# Editing a minibinder against a GAF domain-containing protein

The target is a GAF domain-containing protein from Hyphomicrobiales.

Target sequence: MHPVPINEAERLEIVRDLGLVARNSAPALQAICRRALRDFKVSTVLITLVEENEVVELAMAGRDLPMLPRQQAFCSHVIVEDSALVVADLRSDARFARNILVCGHGLRSIAAAPIRHNGQHAIGAFCLLDTVPRDFTRREVSYLQRLAERAATEIWFCDAVNRPNLVLID

Starting binder sequence: MLSPEFRKFLEVLFKIYGRLSEDELDQFYDAIADRSPEALEQFIDTMRRRPNGKDFEELFAELD

Backbone model:
Amino acid sequence: MHPVPINEAERLEIVRDLGLVARNSAPALQAICRRALRDFKVSTVLITLVEENEVVELAMAGRDLPMLPRQQAFCSHVIVEDSALVVADLRSDARFARNILVCGHGLRSIAAAPIRHNGQHAIGAFCLLDTVPRDFTRREVSYLQRLAERAATEIWFCDAVNRPNLVLID
Amino acid sequence: MLSPEFRKFLEVLFKIYGRLSEDELDQFYDAIADRSPEALEQFIDTMRRRPNGKDFEELFAELD
């Protein structure tokens, strides 16, 4: 069973309502991913939406990777901890050492930040994934967190424009 | 709740933000992050004064 945050029912209402709008944000989110790929020089950048049982890829840049069920996804931990997940060597972390992306696809490191709706509910994650072990610096994690905020703002912006009465969902 | 004026700023900006440079997008995201009508007005004023501001003149006129 994957970890579940205390406010999961409220979080899932928001995620369900944003799902179509978030998919319509894909061109802007992909531009943010390409910027992150260039600036961090990692192998893969992902922006994800974490639904009840699955993780949805909203945007990516770099090396293509399969999406995992929520139980096996790195983003599940980001949602519950509501903070950045930073692992310098995935092979050395008991939570992830046997994960198929590590064993089968050569991933060795991750830095991921929660994407929060209105600064509260973590709806997804902004993920940097690399094929080498990597000590992400505090400055790099802070920049990642700012990019996660921009992704959240993009999703909010598209939702606000396309749903004139979404105050009740907010 | 978004005011009608603030929503109108968002609607105009939604039509143009795909044509902004990377530096202009940085300014856009900074302006919209606080949900502040004043910050959005400043961003729009900045855009009107740039060399390509006439490209959006009709859209910005909707805010006057």

All structures here are computer models, and all binding effects are predicted from them rather than measured.

## M1→F, F14→Y and F28→I

Q: In the binder, M1 has no steady partner, F14 rests against target F157, C158 and V161, and F28 meets target F157. True or false: M1→F, F14→Y and F28→I together would cost some binding.

A: True, the predicted loss is large, and the variant cannot be placed reliably on the target. No single edit can be blamed. The starting design remains the parent sequence.

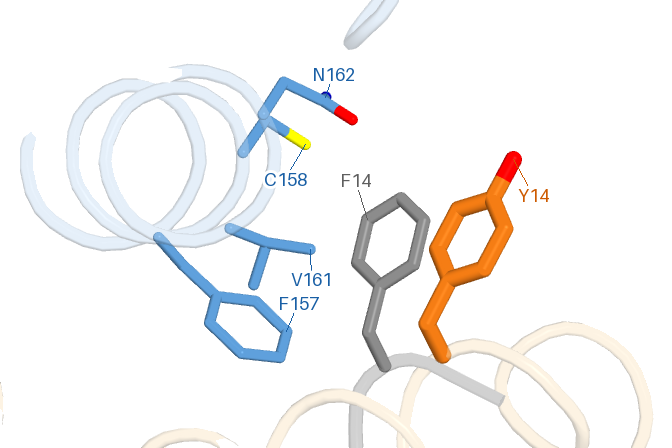
F14→Y overlaid on the parent's pose by target F157, C158 and V161, with the old side chain gray, the new one orange and target residues blue. Dashes in these pictures mark polar contacts in a single prediction; the text goes by what most predictions agree on, which may be fewer bonds.

## L13→Y

Q: Binder L13, in helix 1, only grazes target F157. I'm worried L13→Y might wreck binding. Should I be?

A: Yes, binding is predicted to worsen sharply, and L13 stays. No convincing bound arrangement emerges. Perhaps this space suits leucine's shape and cannot accommodate a rigid aromatic ring.

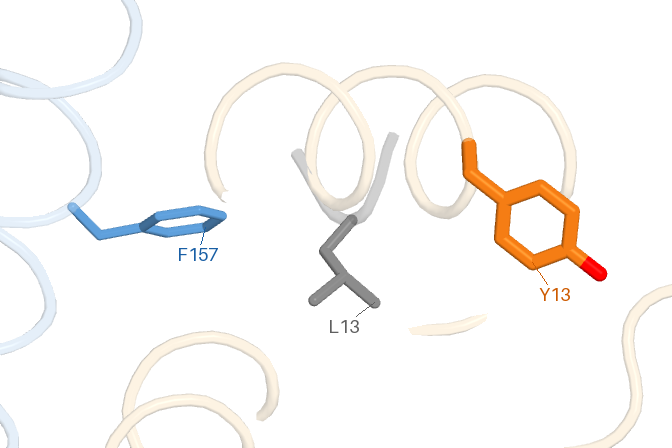
L13→Y beside target F157, overlaid on the parent's pose.

## R35→P

Q: Binder R35, in a loop, hydrogen-bonds to target N118 and lies against target W156. Does R35→P reduce affinity?

A: Yes, it greatly reduces predicted affinity and is dropped. The modelled placement is uncertain, but proline lacks arginine's reach and positive, hydrogen-bonding tip, either of which may matter here.

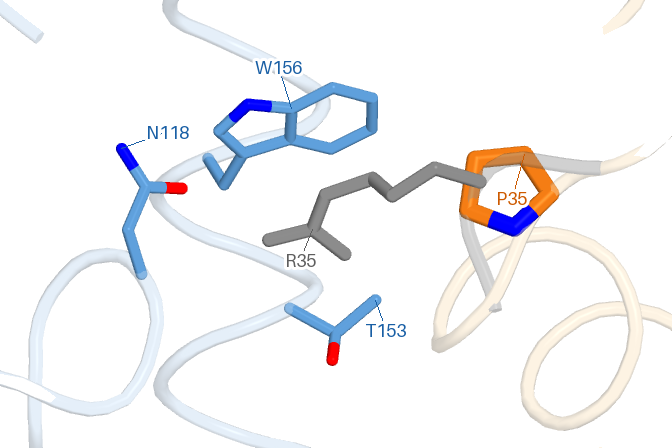
R35→P superimposed on the parent's pose near target N118, T153 and W156.

## M1→P, F14→R and R35→E

Q: Binder M1 makes no lasting contact, F14 covers target F157, C158 and V161, and binder R35 meets target N118 and W156. Which way does affinity move with M1→P, F14→R and R35→E?

A: Downward, in the prediction, so the parent sequence stands. There is no dependable model of the contacts. A charge on a hydrophobic patch could hurt, as could the loop's charge reversal, but their effects are not separated.

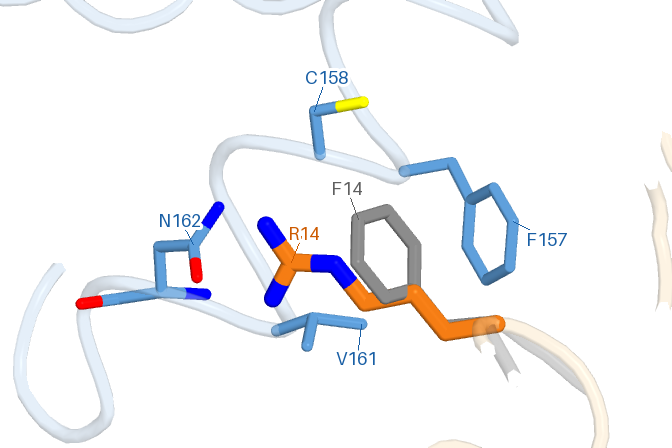
F14→R overlaid on the parent's pose by target F157, C158 and V161.

## M1→I

Q: M1, at the binder's tip, has no regular contact with the target. True or false: M1→I would give up some binding.

A: False; predicted binding is about the same. Isoleucine finds no steady partner either, which probably explains the indifference. The parent sequence keeps M1.

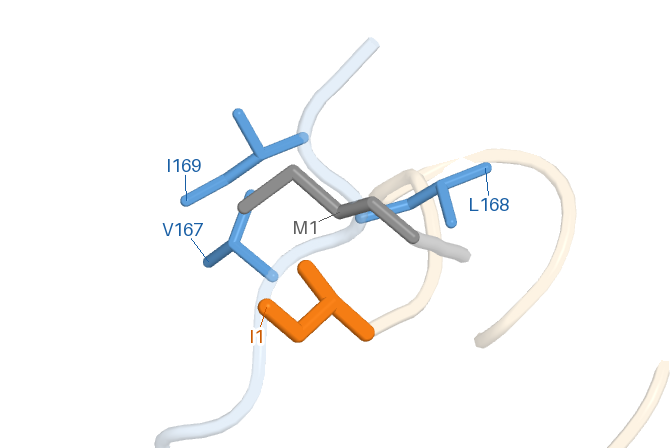
M1→I with target V167, L168 and I169.

## Y17→K

Q: Binder Y17, in helix 1, hydrogen-bonds to target E154 and leans on both it and target F157. Should I worry that Y17→K might ruin binding?

A: No, it is expected to enhance it. K17 forms a salt bridge with target E154 and still touches target F157, against which binder L13 now settles. Lysine likely suits this spot because it offers a positive tip to the acid and a hydrocarbon stem to the ring. The edit joins the parent sequence.

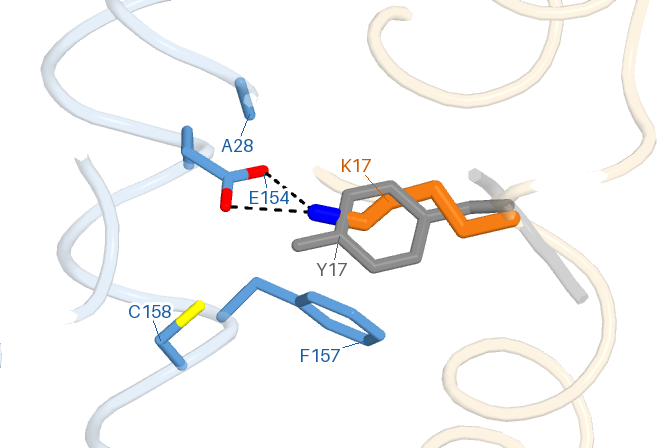
Y17→K with target A28, E154, F157 and C158.

## E22→P, D26→K and R35→E

Q: In binder helix 2, E22 forms a salt bridge with target R38, and D26 with target R35 and R150. The binder's own R35 rests on target W156. Do E22→P, D26→K and R35→E lower affinity?

A: Yes, computed affinity falls steeply, with no trustworthy placement, and all three are discarded. Removing two acids that face arginines is a plausible cause, though proline in a helix and the loop edit could also contribute.

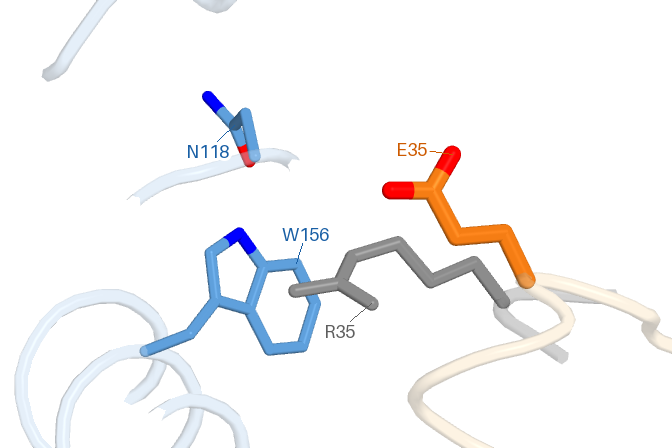
Binder R35→E superimposed on the parent's pose near target N118 and W156.

## Q42→R

Q: Binder Q42, in helix 3, has no consistent target contact. In which direction does Q42→R move affinity?

A: Neither; predicted affinity roughly stays put. Arginine also goes without a partner, so the added charge seems to offer little. The parent sequence is unchanged.

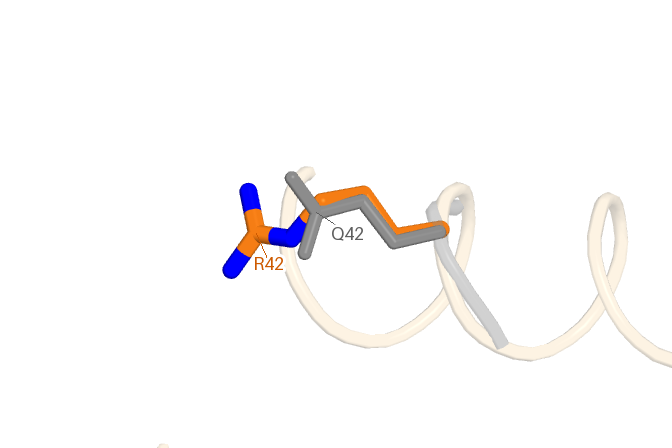
Q42→R, with no target residue close enough to draw.

## I32→W

Q: Binder I32, in helix 2, nestles against target T153, W156 and F157. True or false: I32→W would weaken binding.

A: True, much of the predicted binding is lost, and I32 stays. The variant has no well-defined position on the target. Tryptophan is probably too bulky for a space already bordered by two aromatic side chains.

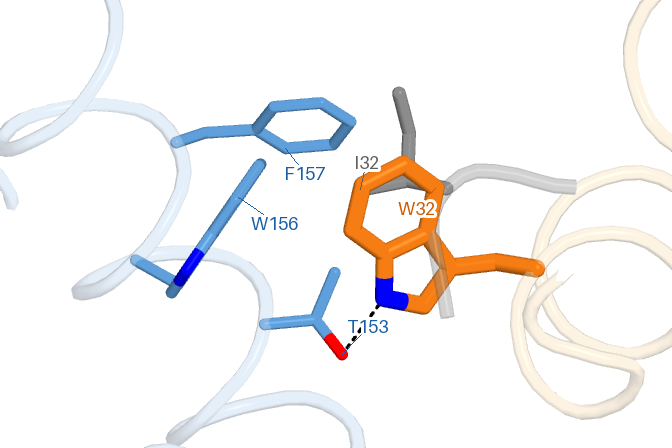
I32→W with target T153, W156 and F157.

## Q27→M

Q: Binder Q27 sits in helix 2 without steadily touching the target. I'm worried Q27→M might spoil binding. Should I be?

A: No, modelled binding improves, and the edit enters the parent sequence. M27 has no steady target partner either, so the contacts do not explain the gain.

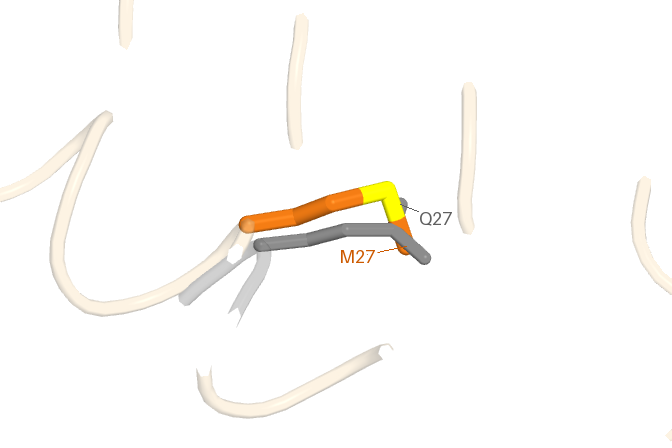
Q27→M, with no target residue within drawing range.

## R35→E

Q: In the parent sequence, binder R35 hydrogen-bonds to target N118 and lies along target W156. Does R35→E alone reduce affinity?

A: Yes, the predicted reduction is large, so arginine stays. Glutamate loses the hydrogen bond and only brushes target W156. Together with the proline result, this suggests that the site favors a long, positive side chain able to donate hydrogen bonds and cover an aromatic ring.

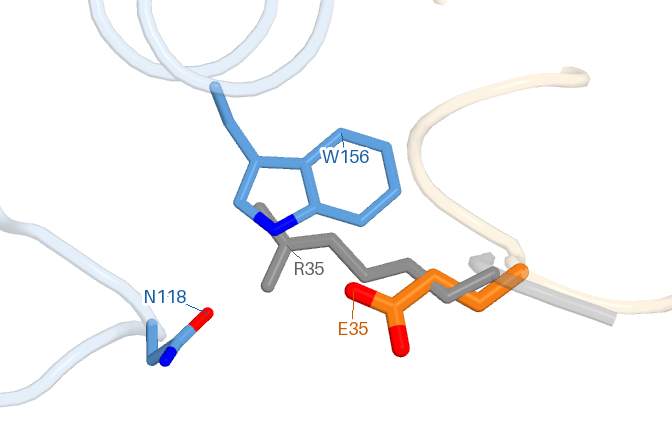
Binder R35→E with target N118 and W156.

## F14→Y, Q42→R and E58→A

Q: Binder F14 contacts target F157 and V161, while binder Q42 in helix 3 and E58 in helix 4 have no steady partners. Where does affinity go with F14→Y, Q42→R and E58→A?

A: Upward, as computed, and all three pass into the parent sequence. Y14 keeps both contacts, and binder R7 gains hydrogen bonds to the backbone of target V161 and R163. No edit can take sole credit, although Q42→R alone makes little difference on an earlier parent. Tyrosine is tolerated here, which hints that the first variant's loss involves its other edits.

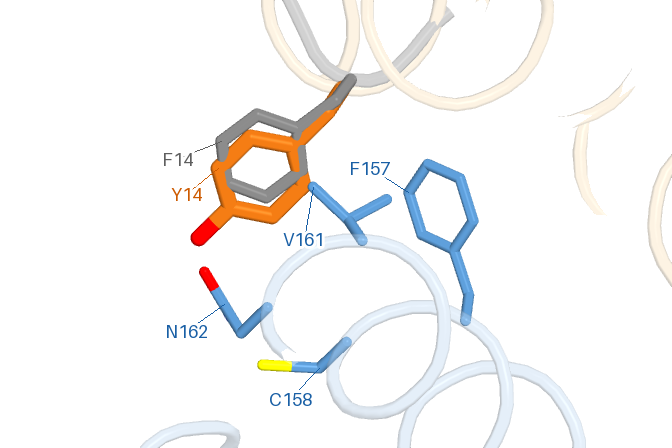
F14→Y with target F157, C158, V161 and N162.

## L13→I

Q: Binder L13 now sits against target F157. True or false: L13→I would cost the binder some binding.

A: True, a large loss is predicted, and the edit is dropped. Isoleucine still meets target F157, so the contacts leave this unexplained. With tyrosine also faring badly, leucine's particular shape may matter more than hydrophobicity alone.

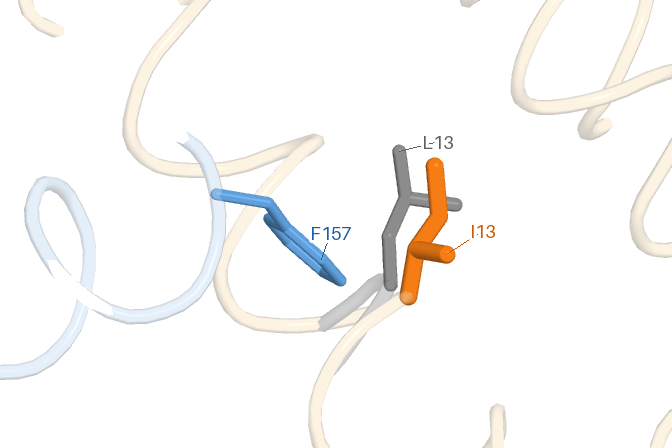
L13→I beside target F157.

## L10→E, Y14→K and E22→R

Q: Binder L10 touches target W156 and F157, Y14 touches target F157 and V161, and E22 pairs with target R38. Should I fear that L10→E, Y14→K and E22→R might wreck binding?

A: Yes, binding is expected to be far worse, and none is kept. No reliable complex emerges. Two charges land on a hydrophobic patch and a salt bridge gives way to like charges; any of these could be responsible.

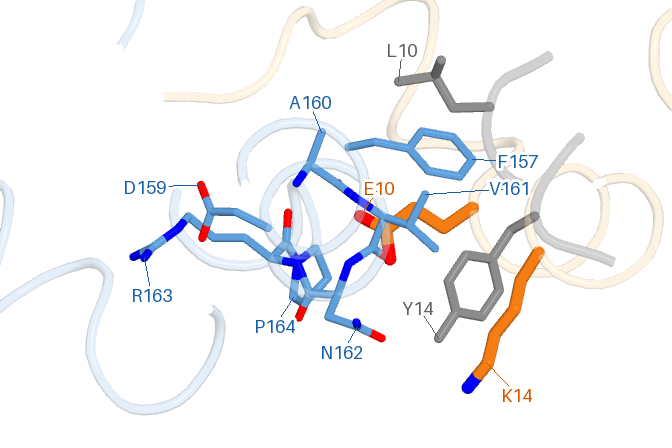
L10→E and Y14→K overlaid on the parent's pose by target F157, A160, V161 and P164.

## F28→H

Q: Binder F28, in helix 2, presses against target F157. Does F28→H lower affinity?

A: Yes, predicted affinity drops sharply, and the binder's placement becomes uncertain. Histidine is smaller and more polar, so this position probably needs a hydrophobic ring rather than just an aromatic one. F28 stays.

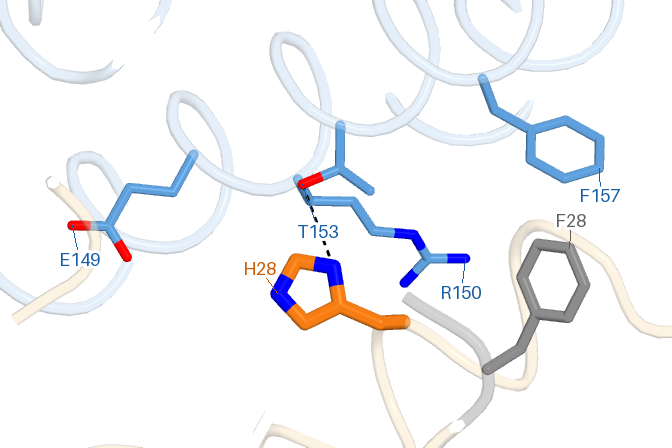
F28→H with target R150, T153 and F157.

## L10→V

Q: Binder L10, in helix 1, spans target W156 and F157. Which direction does affinity take with L10→V?

A: Far downward, by prediction, so L10 stays. Valine keeps the contact with target F157 but loses target W156, and binder R7 loses its hydrogen bond to the backbone of target R163. The shorter side chain apparently cannot bridge both rings.

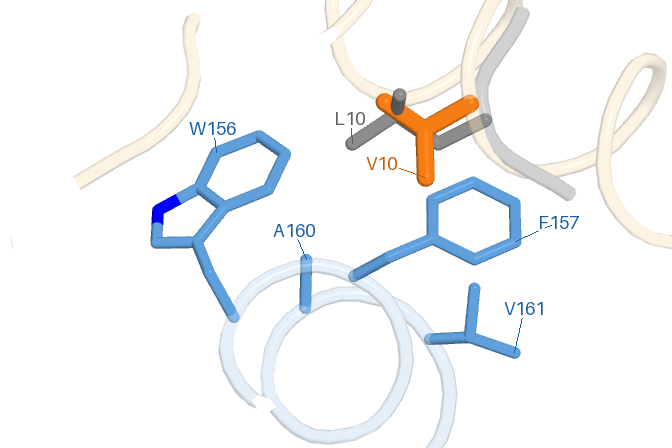
L10→V with target W156, F157, A160 and V161.

## P37→L

Q: Binder P37, in helix 3, makes no sustained target contact. True or false: P37→L would sacrifice some binding.

A: False; it gains predicted binding and is kept. L37 has no steady partner either, but binder L2 now rests on target A160. Replacing proline may subtly adjust the fold, making the benefit indirect.

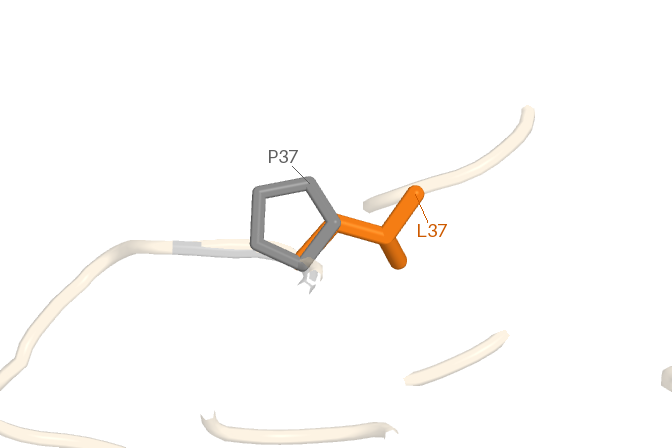
P37→L, with no target residue near enough to show.

## The resulting design

The best design carries F14→Y, Y17→K, Q27→M, P37→L, Q42→R and E58→A. It is predicted to bind far better than the start, with a confidently modelled interface.

Final binder sequence: MLSPEFRKFLEVLYKIKGRLSEDELDMFYDAIADRSLEALERFIDTMRRRPNGKDFEALFAELD

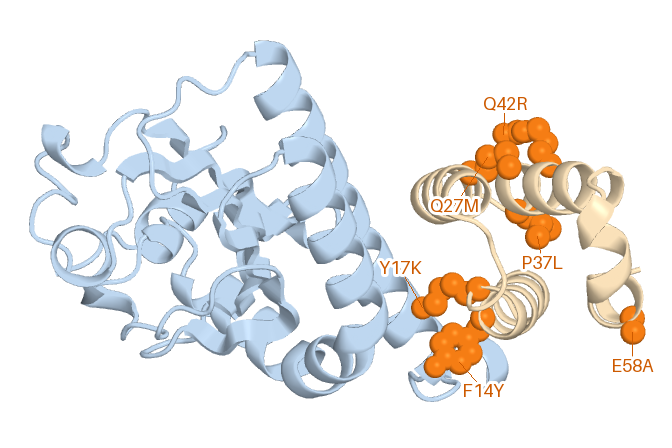
The whole final complex, with the target pale blue, the binder pale orange and side chains that differ from the start as orange spheres.

## What this target wants from a binder

The predictions favor a closely fitted hydrophobic cluster around target F157 and its neighbors T153, W156 and V161. The binder supplies leucines at 10 and 13, phenylalanine or tyrosine at 14, phenylalanine at 28 and isoleucine at 32.

Around that cluster, they favor complementary polar groups. Binder K17 pairs with target E154, which also accepts a hydrogen bond from binder Y29. The binder's acids meet arginines: E22 pairs with target R38, D26 with target R35 and R150, and D30 with target R150. Binder R35 covers target W156, and binder R7 hydrogen-bonds to the backbone of target A160 and R163. Binder positions 7, 29 and 30 are untested, so their roles rest on modelled contacts alone.

The predictions argue against reshaping the cluster, even with edits as mild as L10→V or L13→I, and against replacing binder R35 with proline or glutamate. Charges at binder 10 and 14 and loss of the acids at 22 and 26 also look unfavorable, though that evidence comes from combined edits. Binder positions outside the interface, such as 27 and 37, can still yield predicted gains.